The starting design is a 126-residue nanobody, modelled with its CDR2 and CDR3 loops against the strands and adjoining loops of a sporulation protein from Butyrivibrio.

Target sequence: MKEFSPIITIHGNKELYIENFKKIYELRNELVKIMTDESIVNIKGNNLYVEYMNDSDIKIIGNLSEVKLSEV

Starting design: EVQLLESGGGLVQAGDSLRLSCAASGRTVSDFNMGWFRQAPGKEREFVAAINAIGDVPYYADSVKGRFTISRDNAKNTVYLQMNSLKPEDTAIYYCAAASDIYNVRLSRPKAYDYWGQGTQVTVSS

Co-folded model of the target and the binder:
Amino acid sequence: MKEFSPIITIHGNKELYIENFKKIYELRNELVKIMTDESIVNIKGNNLYVEYMNDSDIKIIGNLSEVKLSEV
Amino acid sequence: EVQLLESGGGLVQAGDSLRLSCAASGRTVSDFNMGWFRQAPGKEREFVAAINAIGDVPYYADSVKGRFTISRDNAKNTVYLQMNSLKPEDTAIYYCAAASDIYNVRLSRPKAYDYWGQGTQVTVSS
């Protein structure tokens, strides 16, 4: 079995990019929840939207106020 | 259970536009991640475009990005594929598909989809 660790990159408080994500649980203007093999990435803010995604990568842009990693 | 019926295919010339429709019945398209695939003779079925139920986020195969647009009209229970700047290599049977696991993001993979249409032929001549 292959497992790849997720990579989360944050630029300032405007952009967040996740490599190797697994599921999308929420995509709202104020709240985004993305599942990875290691954690759920909880993103709060305003005007959040997806700039880019594919099967494994997603980029969120907007005004980020909180990024929290919680257990899967 | 959802039934999917594609329409709008045909014979066109390179550079033309064509809009495919995928009419759903039985269930609403808003309950599914929806996708378009295509299959040319002698090749495997390949991903074209998908639109997530959560957030209505579209994404595209690299070969069609910028030329094709997927959209969903919940009032008409229909998913569209607008195909612009068509090329001979776009010639294929185009299939609409629905995936009931809306949390799954691996939508470029045919096995993610539970329901499939019968397909509509698109032929692009040079």

Residues are numbered sequentially along each chain, not by an antibody scheme. From CDR2, I54, V57 and Y59 cover target strand residues I24 to L27, V50 and M53, along with loop residues N54 and D55. From CDR3, Y103 and V105 lie along the target's F21 to Y25, while R106, L107 and S108 gather around its D55. All structures and binding effects here are computed, and none has been tested by experiment. Each step modifies the baseline, meaning the best design so far.

The first step changes S to N at position 108, where the serine hydrogen-bonds to target D55 through both backbone and side chain. Predicted binding is weaker, and the variant has no reliable placement on the target. A short hydroxyl may reach the carboxylate at a distance that the longer amide cannot match.

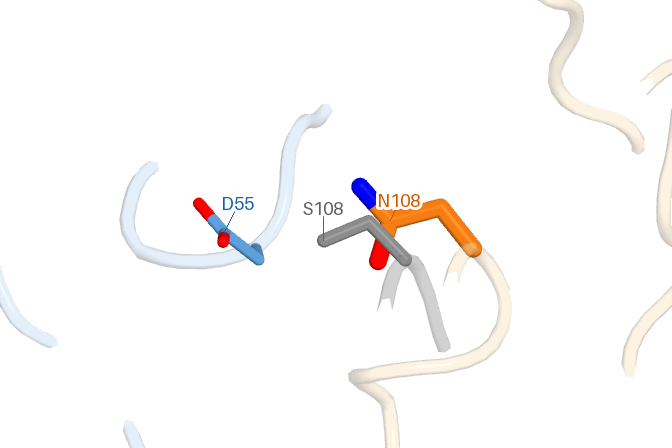
S to N at binder position 108 beside target D55, with the old side chain in gray, the new one in orange and the target in blue. These views use one predicted model apiece and draw its polar contacts as dashes; some don't hold up in repeat predictions, and the text doesn't count them.

Next comes Y to P at position 59. The tyrosine rests on target M53 and N54 and hydrogen-bonds to D55. Computed binding goes down sharply, and the pose becomes uncertain. Proline has neither the ring's reach nor its hydroxyl, and it may also distort the backbone.

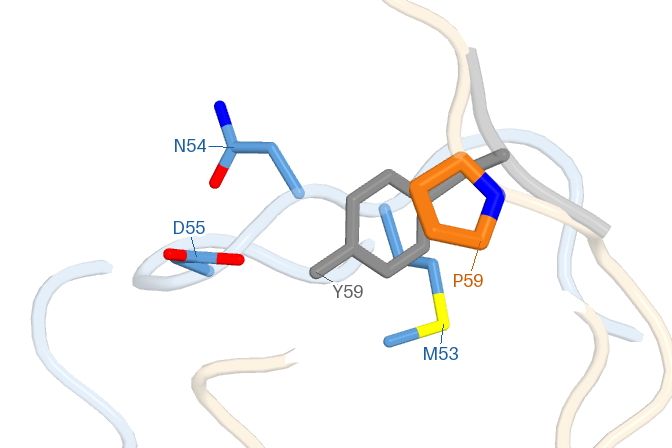
Y to P at position 59, with the variant laid onto the earlier pose near target M53, N54 and D55.

Binder L107 hydrogen-bonds to target D55 through its backbone. With L to K at position 107, predicted affinity falls and no dependable pose emerges. Lysine could in principle make the same bond, so the leucine side chain may matter for holding the loop in shape.

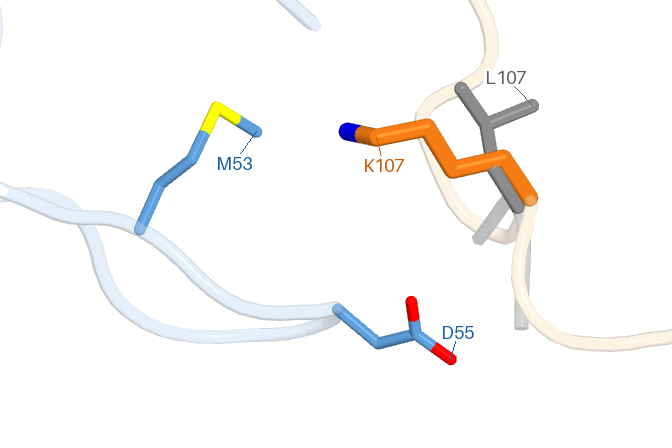
L to K at position 107, with target M53 and D55.

The following substitution is I to L at position 54, where the isoleucine lies across target I24, Y25, E26 and L27. The variant is predicted to bind more weakly, and its position on the target is unresolved. Since these side chains are isomers, the likely issue is how their shapes fit the strand.

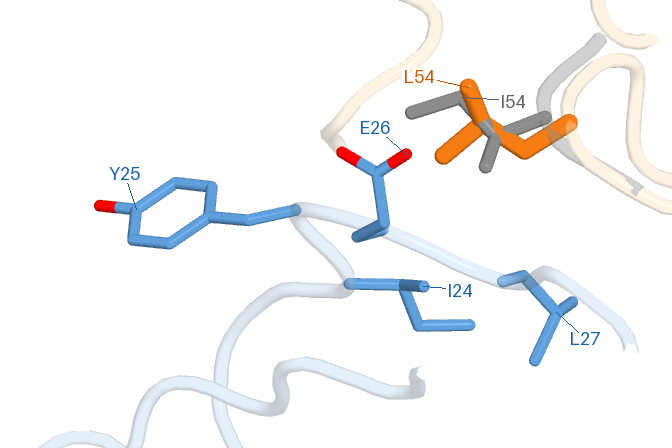
I to L at position 54, with target I24, Y25, E26 and L27.

Binder R106 leans on target D55 but also sits near the like charge of K22. Changing R to L at position 106 is predicted to be harmful and leaves the pose in doubt. Attraction to the acidic D55 may be worth more than relief from the neighboring lysine.

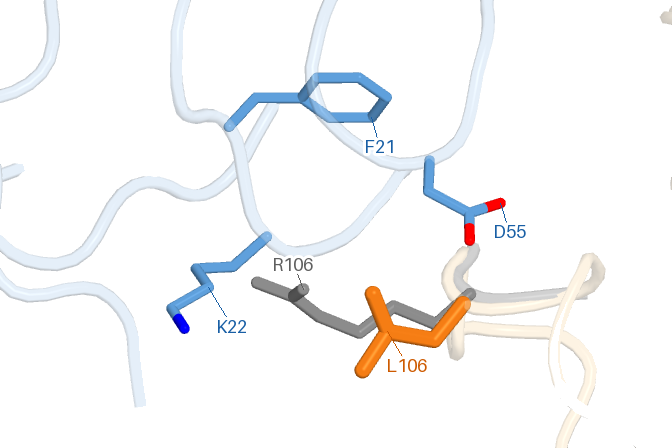
R to L at position 106, with target F21, K22 and D55.

The next step makes N to S at position 104, a CDR3 residue with no consistent target contact. Predicted binding is stronger, and S104 joins the baseline. The serine just grazes target K22 and K23, while binder V105 loses its contact with K23. The smaller residue perhaps lets the loop settle differently along the strand.

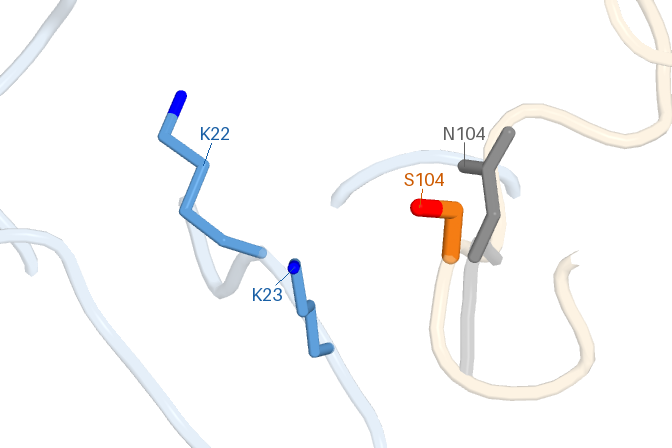
N to S at position 104, with target K22 and K23.

In this baseline, R106 forms a salt bridge with target E3 while staying near K22 and D55. After R to S at position 106, predicted affinity falls steeply and the complex cannot be modelled reliably. Serine, like leucine, removes the positive charge, which suggests that a long basic side chain suits these acidic neighbors.

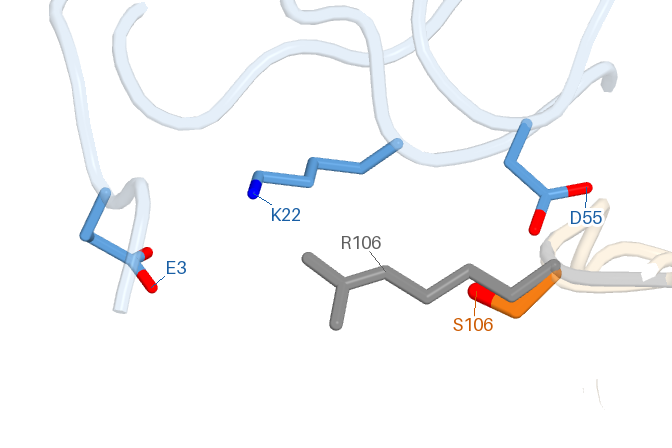
R to S at position 106, with target E3, K22 and D55.

S to N at position 108 is now tried on the updated baseline, where the serine retains its backbone and side-chain bonds to target D55. Predicted binding is much weaker, again without a settled pose. The preference for serine holds in both backgrounds, consistent with tight geometry around the aspartate.

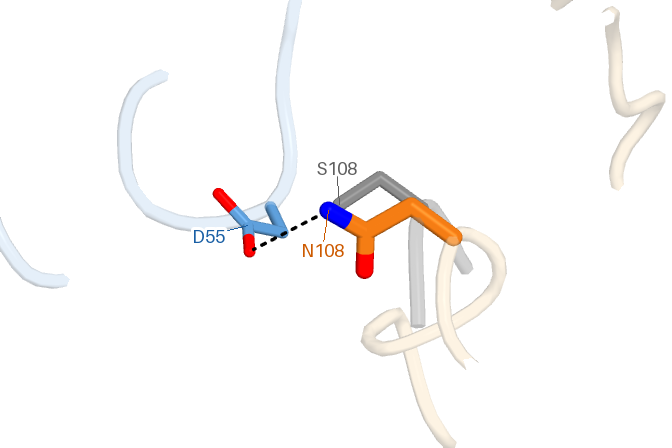
S to N at position 108, with target D55.

One step then combines D to N at position 56, in CDR2, with K to S at position 111, in CDR3. Neither original residue touches the target consistently. Computed binding goes up, and both substitutions are carried forward. The new residues make no lasting contact either, so contacts do not explain the gain, and neither substitution can be credited alone.

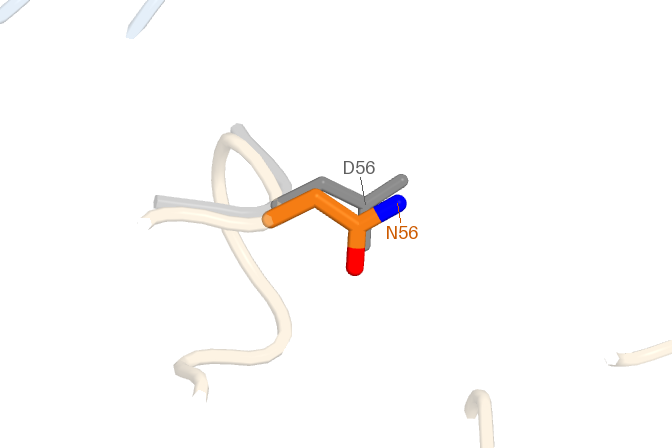
D to N at position 56, with no target residue close enough to be drawn.

Binder Y103 lies against target K23 and Y25, and in this baseline its backbone hydrogen-bonds to the backbone of I24. With Y to A at position 103, the design is predicted to bind more weakly. Alanine keeps the same partners and the backbone bond, so the loss probably reflects the surface that the ring covered.

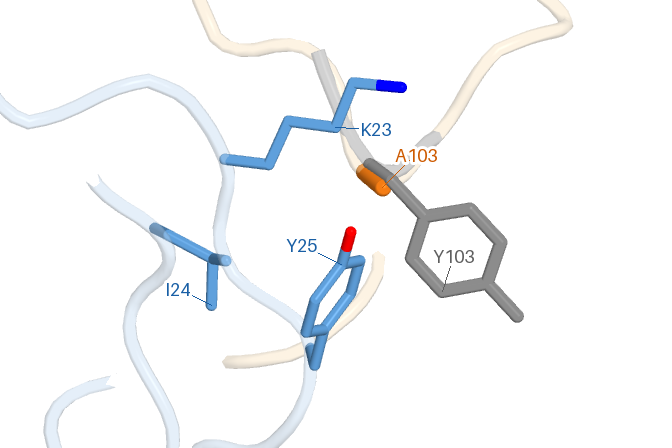
Y to A at position 103, with target K23, I24 and Y25.

The next substitution is V to L at position 57, where the valine nestles against target V50 and M53. Computed binding drops a long way, and the model finds no convincing pose. This hydrophobic spot may have too little room for a longer side chain.

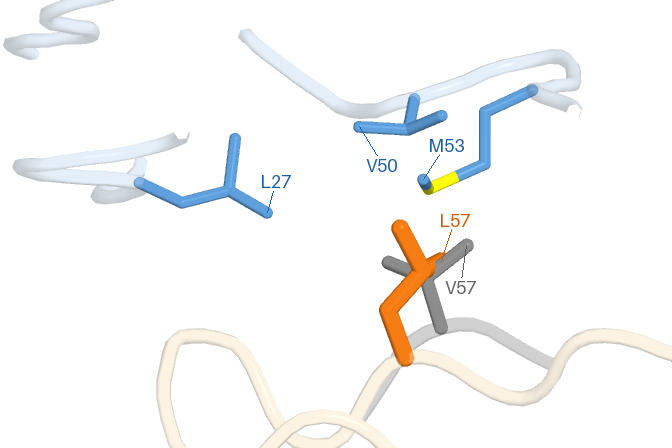
V to L at position 57, with target L27, V50 and M53.

L to D at position 107 is then paired with R to T at position 109. The leucine's backbone bonds to target D55, which the arginine only brushes. Predicted affinity falls markedly. D107 loses the hydrogen bond and makes only marginal contact with D55, while T109 has no steady partner. Adding an acid and removing a base near an aspartate is plausibly unfavorable, though the two effects cannot be separated.

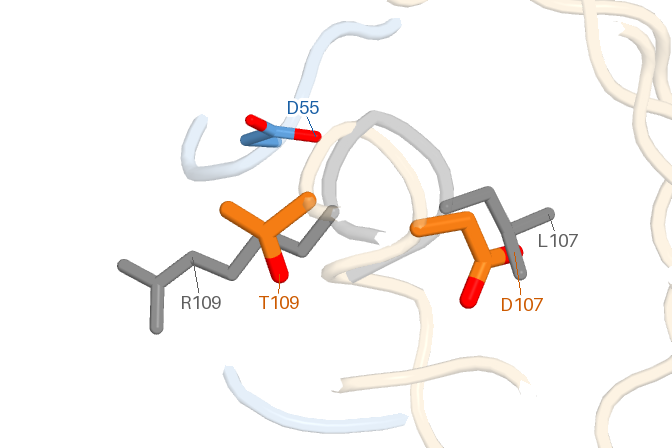
L to D at position 107 and R to T at position 109, with target D55.

Another step makes R to K at position 109 alone, starting from that same light contact with target D55. Predicted binding is essentially unchanged, and the baseline keeps arginine. The lysine does form a salt bridge with D55, but an exposed ion pair may gain little over interacting with water.

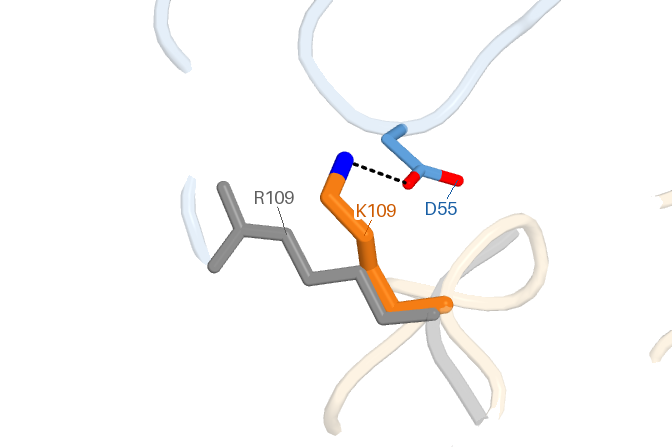
R to K at position 109, with target D55.

S to R at position 104 comes together with L to V at position 107. The serine skims target K22 and K23, and the leucine's backbone bonds to D55. The pair is predicted to be very harmful, and no trustworthy pose results. Arginine could be repelled by the lysines, valine could reshape the loop, or both could contribute.

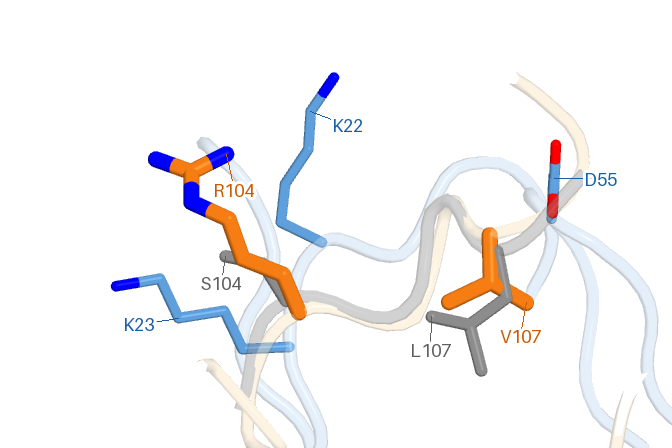
S to R at position 104 and L to V at position 107, with target K22, K23 and D55.

Next is I to T at position 54, where the isoleucine still spans target I24 to L27. The variant is predicted to bind far more weakly. Threonine keeps I24 and E26 but loses Y25 and L27, and binder V105 shifts from target M53 to K23. Taken with the leucine result, this suggests that both the nonpolar bulk and the branching of isoleucine matter.

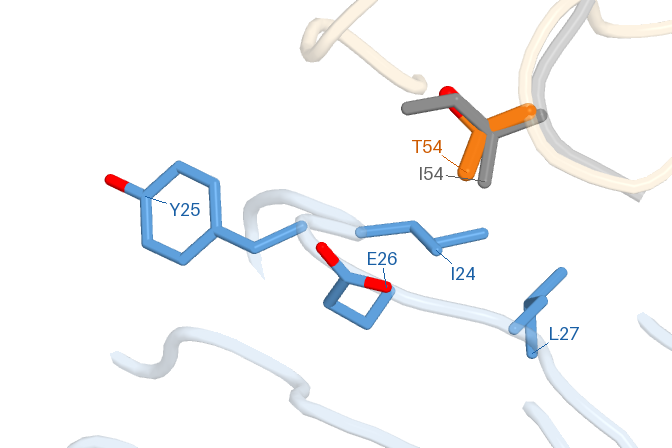
I to T at position 54, with target I24, Y25, E26 and L27.

In the baseline, V105 sits against target F21, I24 and M53. On changing V to K at position 105, computed binding goes down heavily and the placement becomes unreliable. The likely cost is forcing a charge onto a hydrophobic patch that already has lysines beside it.

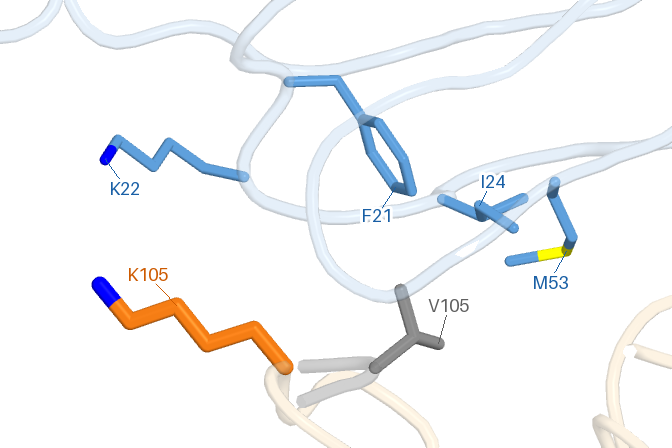
V to K at position 105, with target F21, K22, I24 and M53.

The following step combines Y to F at position 59 with S to N at position 104. The tyrosine contacts target M53, N54 and D55, and the serine lightly touches K22 and K23. Predicted binding is far weaker. F59 still rests on M53 and N54 but has no hydroxyl for D55, and N104 makes no regular contact. Binder Y103 also loses its backbone bond to target I24, while V105 trades M53 for K23. The step both removes a hydrogen bond and undoes an earlier gain, so the loss cannot be assigned to the hydroxyl alone.

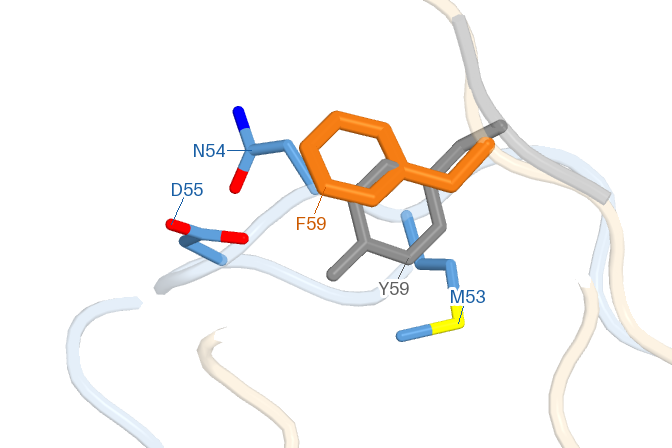
Y to F at position 59, with target M53, N54 and D55.

Binder N52, in CDR2, makes only glancing contact with target I24, L27 and M53. With N to L at position 52, predicted affinity rises, and the substitution is kept. Leucine settles against M53, and a nonpolar side chain probably suits these hydrophobic surroundings better than an amide.

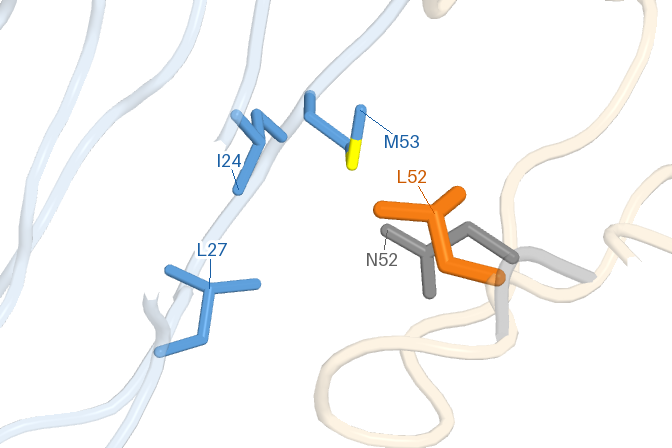
N to L at position 52, with target I24, L27 and M53.

That variant is the best overall, carrying L52, N56, S104 and S111. It is predicted to bind much more tightly than the starting design, and its interface is modelled with confidence.

Final design: EVQLLESGGGLVQAGDSLRLSCAASGRTVSDFNMGWFRQAPGKEREFVAAILAIGNVPYYADSVKGRFTISRDNAKNTVYLQMNSLKPEDTAIYYCAAASDIYSVRLSRPSAYDYWGQGTQVTVSS

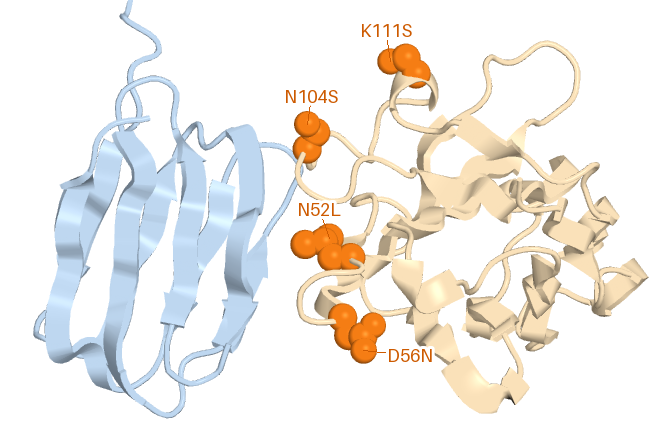
The whole final complex, with the target in pale blue, the binder in pale orange and the side chains that differ from the start as orange spheres.

Against this target, the predictions favor closely fitted nonpolar residues on the strands: binder L52 on target M53, I54 across I24 to L27, V57 on V50 and M53, and V105 on F21 and I24. They also favor an aromatic ring at binder position 103 over target K23 and Y25, with a small serine beside it at 104. Target D55 is the polar anchor, held by the Y59 hydroxyl, the L107 backbone, and the backbone and hydroxyl of S108. Arginine is preferred at binder position 106, although it is not among the final model's main contacts, and N56 and S111 are supported only as a pair.

The predictions argue against leucine at binder positions 54 and 57, a polar residue at 54, a charge at 105 or 107, proline at 59, and an amide in place of S108. An extra salt bridge to target D55 brings no computed gain, so the favored design preserves the hydrogen bonds around that aspartate and fills the hydrophobic surface near target M53 without crowding it.